# Substitutions in a minibinder against molybdopterin adenylyltransferase

The target was bacterial molybdopterin adenylyltransferase.

Target sequence: MSAAPLVGVLTISDRCSRGEAVDTSGPALIELAREKLGARTLPLACVPDEVEQIAARLRAFAAADPAPDLVLTTGGTGLAPRDVTPEATLGVIERRHSGLSELIRRRCYDKTPRAYLSRGEAGTIGRTLVVNLPGSTRGAVESLEALIDILPHAIETLRGEVQDDGRPDAQSRTGKVVRHADTQAKE

Starting binder sequence: MSKEEKRKKAIKELIKLQEKLEEKAKKENPDMLFVIFFYKGKVFFMEIPISNKEYVENYKKNQKKHFEEYSDKELEEYIRALRESL

Backbone model:
Amino acid sequence: MSAAPLVGVLTISDRCSRGEAVDTSGPALIELAREKLGARTLPLACVPDEVEQIAARLRAFAAADPAPDLVLTTGGTGLAPRDVTPEATLGVIERRHSGLSELIRRRCYDKTPRAYLSRGEAGTIGRTLVVNLPGSTRGAVESLEALIDILPHAIETLRGEVQDDGRPDAQSRTGKVVRHADTQAKE
Amino acid sequence: MSKEEKRKKAIKELIKLQEKLEEKAKKENPDMLFVIFFYKGKVFFMEIPISNKEYVENYKKNQKKHFEEYSDKELEEYIRALRESL
């Protein structure tokens, strides 16, 4: 990866507003992203479990300059009545990437079959990849760990730095993104 | 100084440094609210839209209760991290 990924984390939690818990999942995700991805990180953000506020904050991340490469959400992915993060996410993403969410569930299943109760989604807004993670600190960390091996390639692809099969694009070394001719007959 | 006195002094210093850092952040971006997270010996900033003011107030109230639960090692680490952030 030619530049360190820029990562944002959005905590979705009513519980902090009621004084019931100190959120530790956001800080844990920041720590893991710095350690395992070499990421630069934005200040943590937090919104309540409300579709409109979640959607607005995701759009704000994607519209930032620079926009983060990756936004991780934590919270609101289960079966509880106020769990609406997947619905808010689907309302703002331009391209759905359900394979990322399936990989999380598949790899986290080794820890607990309850991983399949997650309704988390993933997709892109412009050049920003959004991935829903569980609200518990353990679940959030395990879910991000499940993606660590593929996230650098995913980010490089989204930036236009490599082809989908991981081969570097020759022109991206000069800072210019060029479509790869072998994947497009018209070029 | 007794262990209890050293601990009380450390918590007072933690609160003082936290308030100083929050005030600095607010001067730099007055349209946002900020909270400071303490996790595994590190400090983190959370940026909160001003529309979520109640959330920030409740979070900080609960967090202050938890200062009494930090280990002596955690208090030392957090004080160091806050000083490095100023």
């Amino acid at each position: 990866m030619s530049a360190a990924p820029l990562v944002g984390v959005l905590t979705i939690s009513d519980r902090c507003s009621r004084g019931e818990a100190v959120d530790t999942s956001g800080p844990a995700l920041i720590e893991l992203a710095r350690e395992k991805l070499g990421a630069r990180t934005l200040p943590l953000a937090c919104v309540p479990d409300e579709v409109e506020q979640i959607a607005a904050r995701l759009r704000a991340f994607a519209a930032a300059d620079p926009a983060p490469d990756l936004v991780l959400t934590t919270g609101g992915t289960g079966l509880a009545p106020r769990d609406v993060t997947p619905e808010a996410t689907l309302g703002v993403i331009e391209r759905r990437h359900s394979g990322l969410s399936e990989l999380i569930r598949r790899r986290c299943y080794d820890k607990t079959p309850r991983a399949y109760l997650s309704r988390g989604e993933a997709g892109t807004i412009g050049r920003t990849l959004v991935v829903n993670l569980p609200g518990s600190t353990r679940g959030a960390v395990e879910s991000l760990e499940a993606l660590i091996d593929i996230l650098p390639h995913a980010i490089e692809t989204l930036r236009g730095e490599v082809q989908d099969d991981g081969r570097p694009d020759a022109q991206s070394r000069t800072g210019k993104v060029v479509r790869h001719a072998d994947t497009q007959a018209k070029e | 100084m007794s262990k209890e006195e050293k601990r009380k002094k450390a918590i007072k210093e933690l609160i003082k440094l936290q308030e100083k850092l929050e005030e600095k952040a607010k001067k730099e971006n007055p349209d946002m609210l900020f909270v400071i997270f303490f996790y595994k010996g590190k400090v983190f900033f959370m940026e909160i839209p001003i529309s979520n003011k109640e959330y920030v107030e409740n979070y900080k109230k609960n967090q202050k209760k938890h200062f009494e639960e930090y280990s002596d090692k955690e208090l030392e680490e957090y004080i160091r991290a806050l000083r490095e952030s100023l």

All structures, and all gains, losses and neutral effects on binding, were computed rather than measured.

## 1. Phe34Tyr

What Phe34Tyr produced was much tighter predicted binding than the starting design. Phe34, in the binder's first strand, had no steady target contact, whereas tyrosine packed against Pro43 in a target loop. Binder Met46 meanwhile lost its packing with target Leu44. Aromatic rings sit well against proline, and the hydroxyl may have suited a partly exposed site. This variant became the template, the best design so far and the basis for the next substitution.

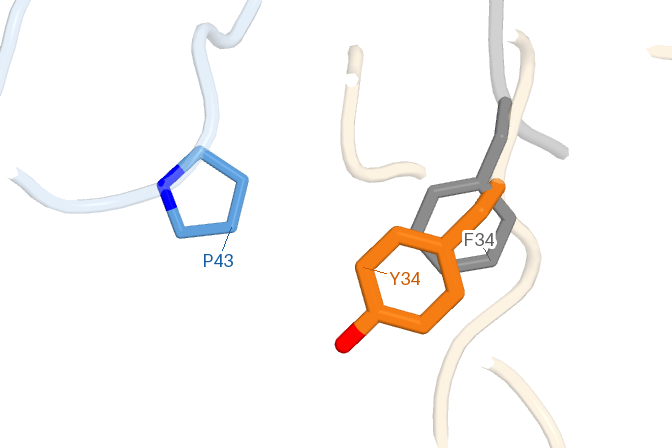
Phe34Tyr beside target Pro43, with the old side chain in gray, the new one in orange and the target residue in blue. The close-ups each come from a single predicted structure, whose polar contacts are dashed; some don't hold up in repeat predictions, and the text doesn't count them.

## 2. Tyr39His

With Tyr39His, predicted binding went down sharply. Tyr39, in the binder's first strand, had rested against Thr24 and Pro27 of a target helix. The variant could not be placed reliably on the target, so its contacts were unknown. The smaller, more polar histidine ring may have covered this surface poorly. The template kept Tyr39.

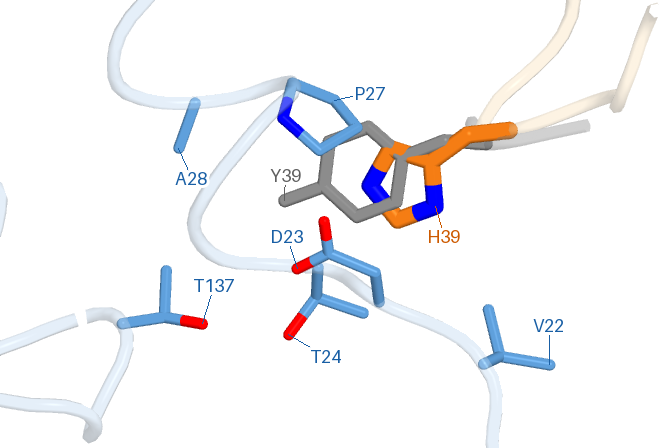
Tyr39His with target Val22, Asp23, Thr24, Pro27, Ala28 and Thr137.

## 3. Phe45Leu

The modelled interaction between the target and the Phe45Leu variant was essentially unaffected. Either residue, in the binder's second strand, formed a backbone hydrogen bond with the backbone of target Leu44, a bond that requires no particular side chain. Leucine added contact with target Pro43, while binder Phe37 reached target Asp23 and binder Met46 reached target Leu44 and Ala45. These additions brought no clear benefit, and Phe45 was retained.

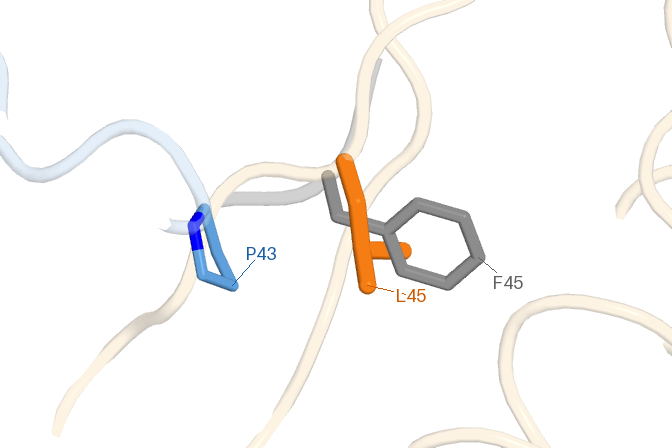
Phe45Leu beside target Pro43.

## 4. Met46Gln

Met46Gln was expected to weaken the complex. In the template, this second-strand methionine only grazed Leu44, Ala45 and Cys46 of the target strand. Glutamine packed against target Leu44, and binder Phe37 gained contact with target Asp23. The contacts therefore did not explain the decline. The substitution was not carried forward.

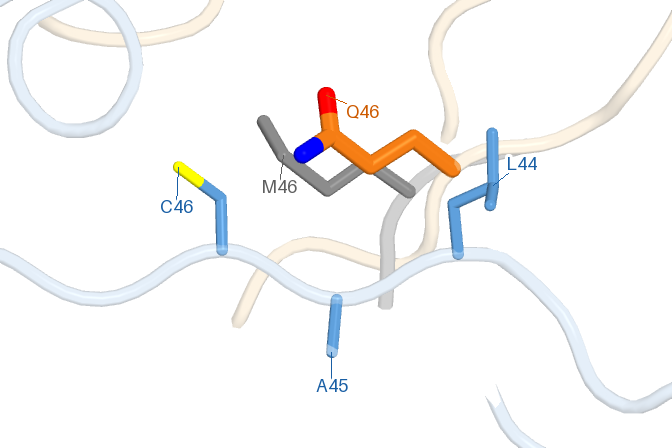
Met46Gln with target Leu44, Ala45 and Cys46.

## 5. Phe37Ile

Phe37Ile produced tighter computed binding. Phe37, in the binder's first strand, had packed against target Pro27 and Leu44, whereas isoleucine only brushed these residues and target Val22 and Asp23. Binder Met46, however, gained packing with target Asp23, Leu44 and Ala45. The smaller, β-branched side chain, which generally suits strands, may have let the neighbouring strand settle against the target. This variant became the template.

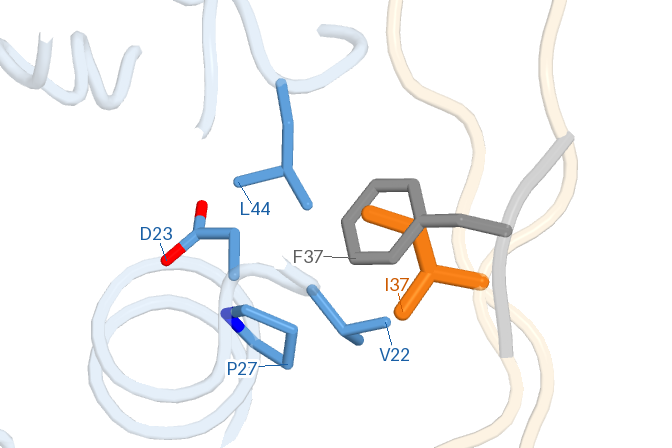
Phe37Ile with target Val22, Asp23, Pro27 and Leu44.

## 6. Phe44Leu

With Phe44Leu, predicted binding stayed about level. Phe44, in the binder's second strand, had covered Pro27, Ile30 and Glu31 of the target helix, and leucine kept the nonpolar contacts with Pro27 and Ile30. Changes elsewhere ran both ways: binder Phe45 gained target Pro43, for example, while binder Met46 lost target Asp23 and Ala45. An aliphatic side chain appeared sufficient for this patch, but the template kept Phe44.

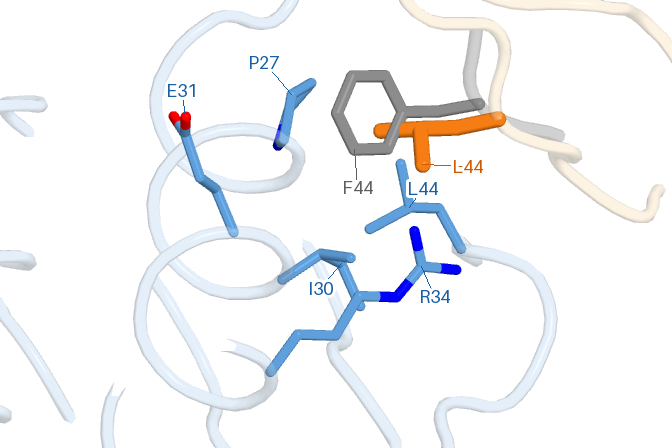
Binder Phe44Leu with target Pro27, Ile30, Glu31, Arg34 and Leu44.

## 7. Phe45Tyr

The computed interaction with the target was little affected by Phe45Tyr. Tyrosine preserved the second strand's backbone hydrogen bond to target Leu44 and added no contact. Together with the leucine variant, this suggested that binder position 45 contributed mainly through its backbone. The template was unchanged.

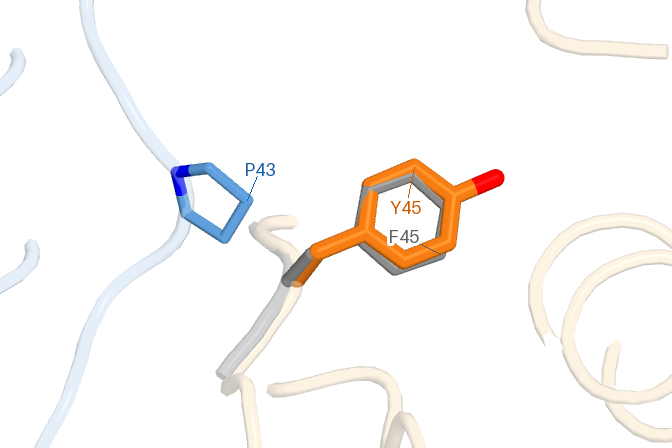
Phe45Tyr beside target Pro43.

## 8. Tyr55Asp

Tyr55Asp was predicted to strengthen the complex. Tyr55, in the binder's second helix, had lain against target Ser17, Arg18 and Gly19, while aspartate had no steady partner. Binder Glu54 and Asn58 lost their contacts with target Arg18, and Glu54 no longer sat near the like-charged target Glu20. In the strands, binder Ile37 gained packing with target Pro27 and Leu44, and binder Phe44 with target Leu44.

Removing the bulky ring may have allowed the binder to reseat, easing charge repulsion and improving strand packing. This variant became the template.

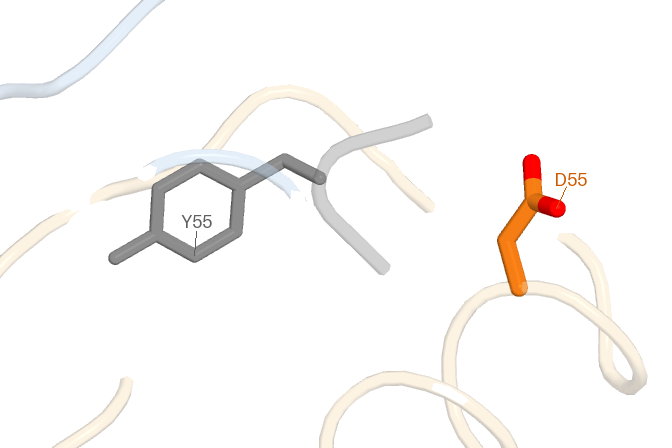
Tyr55Asp with the previous binder superimposed on the new pose and no target residue near enough to be drawn.

## 9. Ile48Trp

What Ile48Trp yielded was tighter modelled binding. Ile48, in the binder's second strand, had made only glancing contact with target Ser17 and Cys46, and tryptophan merely skimmed Cys46. Binder Tyr34 regained packing with target Pro43. Against this, binder Ile37 lost target Pro27, binder Pro49 lost target Val47, and binder Glu47 lost a backbone hydrogen bond to target Cys46. These contacts did not readily account for the improvement. The variant was adopted as the template.

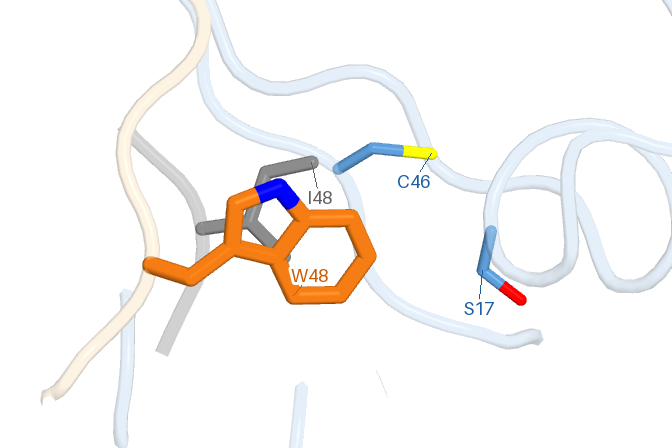
Ile48Trp with target Ser17 and Cys46, the previous binder superimposed on the new pose.

## 10. Tyr39Phe

After Tyr39Phe, predicted binding held roughly steady. Phenylalanine covered target Thr24, Pro27 and Ala28 just as tyrosine had, although binder Ile37 lost contact with target Leu44. The hydroxyl thus appeared dispensable. Set beside the histidine variant, the result suggested that this first-strand site depended on a largely nonpolar six-membered ring. Tyr39 was retained.

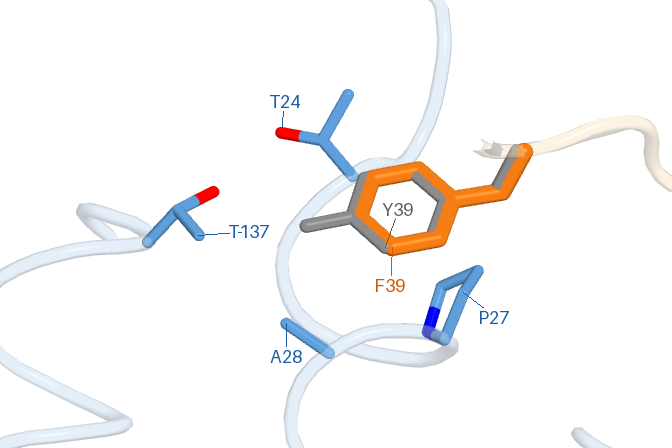
Tyr39Phe with target Thr24, Pro27, Ala28 and Thr137.

## 11. Phe44Arg

The modelled interaction between the target and the Phe44Arg variant suffered greatly. Arginine kept phenylalanine's contact with target Ile30 and formed a salt bridge with target Glu31, but gave up Pro27 and lay against the positively charged target Arg34. Binder Lys42 lost its own salt bridge to Glu31, and binder Tyr39 lost target Thr24. The new ion pair seemed only to replace an existing one, at the cost of repulsion and of the nonpolar cover that phenylalanine or leucine had supplied. The template kept Phe44.

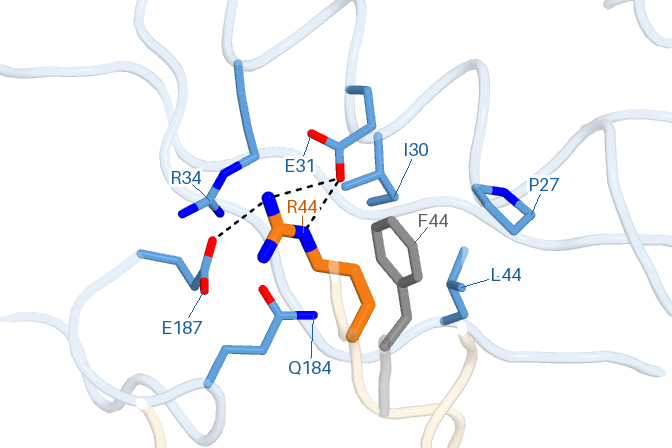
Phe44Arg with target residues including Pro27, Ile30, Glu31, Arg34 and Leu44.

## 12. Asn62Tyr

Tyrosine in the Asn62Tyr variant was expected to loosen the complex. Asn62, in the binder's second helix, had hydrogen-bonded to the backbone of target Arg18 and packed against Gly19 and Glu20 in the adjoining loop. Tyrosine lacked that bond and lay instead on target Glu20, Ala21 and Val22. Binder Tyr59 lost target Ser17 and Arg18, and binder His66 lost its hydrogen bond to the backbone of target Gly19. A compact amide probably fitted this stretch of backbone better than a large ring. Asn62 was retained.

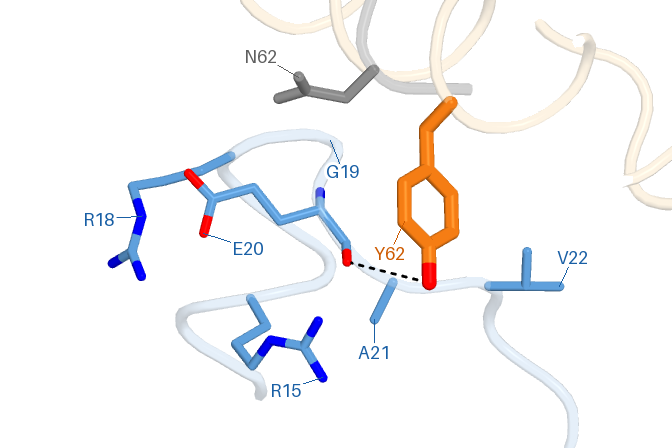
Asn62Tyr with target Arg15, Arg18, Gly19, Glu20, Ala21 and Val22.

## 13. Gln63Asn

Gln63Asn resulted in weaker computed binding. Gln63, also in the binder's second helix, had only lightly touched target Gly19, and asparagine made no steady contact. Binder Tyr59 lost target Ser17 and Arg18, and binder Ile37 lost target Leu44, although binder Met46, Trp48 and Asp55 gained contacts. The effect was probably indirect, perhaps reflecting asparagine's lower tendency to form helices. The template kept Gln63.

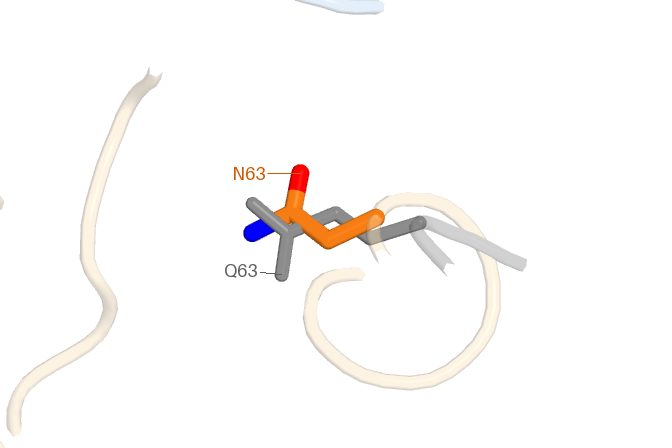
Gln63Asn with the previous binder superimposed on the new pose and no target residue close enough to appear.

## 14. Met46Trp

With Met46Trp, predicted binding fell steeply. In this template, binder Met46 packed along target Leu44, Ala45 and Cys46. Tryptophan kept these partners and added target Cys16. However, binder Ile37 lost target Leu44, binder Asn62 lost target Glu20, and binder His66 lost its hydrogen bond to target Gly19. The rigid, bulky indole may have pushed neighbouring parts of the interface apart. The substitution was discarded.

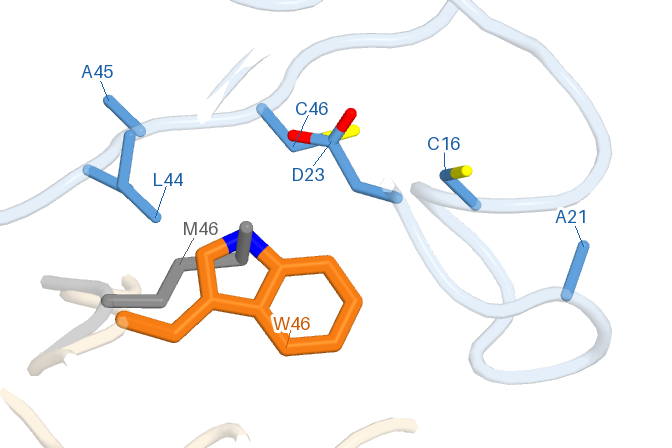
Met46Trp with target Cys16, Ala21, Asp23, Leu44, Ala45 and Cys46.

## 15. Met46Gln

On the current template, the modelled interaction was largely unaffected by Met46Gln. Glutamine kept methionine's packing with target Leu44 and Ala45 but not Cys46, and binder Tyr34 lost target Pro43. The same substitution had lowered predicted binding in variant 4, so its effect appeared to depend on the surrounding design. A flexible side chain of about methionine's size was apparently easier to accommodate than tryptophan. Met46 was retained.

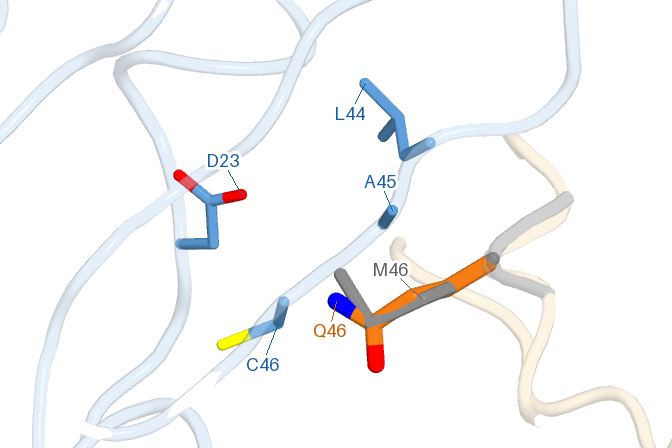
Met46Gln with target Asp23, Leu44, Ala45 and Cys46.

## Best design and predicted preferences of the target

The best design was variant 9, which carried Phe34Tyr, Phe37Ile, Ile48Trp and Tyr55Asp. Its predicted binding was far better than that of the starting design, and its interface was modelled with confidence.

Final binder sequence: MSKEEKRKKAIKELIKLQEKLEEKAKKENPDMLYVIIFYKGKVFFMEWPISNKEDVENYKKNQKKHFEEYSDKELEEYIRALRESL

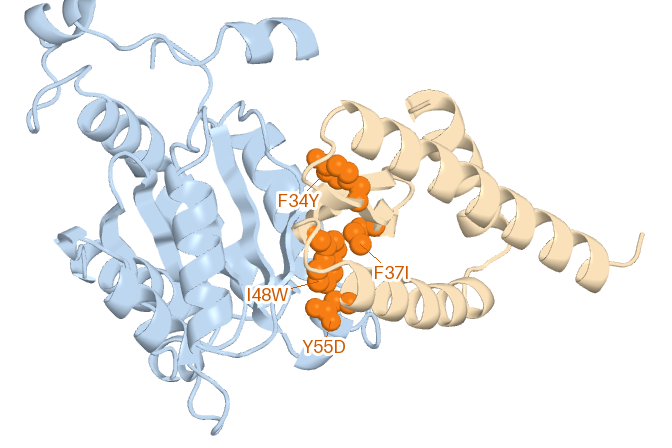
The final complex, with the target in pale blue, the binder in pale orange and the side chains that differ from the start as orange spheres.

The predictions favored a binder strand paired with the target strand, through backbone hydrogen bonds from binder Phe45 and Glu47 to target Leu44. Position 45 accepted leucine or tyrosine, and Glu47 also formed a salt bridge with target Arg57. Around this pairing, the preferred binder residues were tyrosine at 34 against target Pro43, isoleucine rather than phenylalanine at 37, and flexible methionine at 46. Tryptophan was favored at 48 for reasons the contacts left unclear.

Against the target helix around Pro27, the predictions favored nonpolar cover: tyrosine or phenylalanine at binder position 39, and phenylalanine or leucine at 44, with binder Lys42 pairing with target Glu31. The target segment from Ser17 to Val22 was held by binder Tyr59, Asn62 and His66, the latter two through hydrogen bonds to its backbone. In that binder helix, aspartate was preferred to tyrosine at 55, and glutamine to asparagine at 63.

The predictions argued most strongly against histidine at binder position 39, arginine at 44 beside target Arg34, and tryptophan at 46, and less strongly against replacing the small amide at 62 with a tyrosine ring.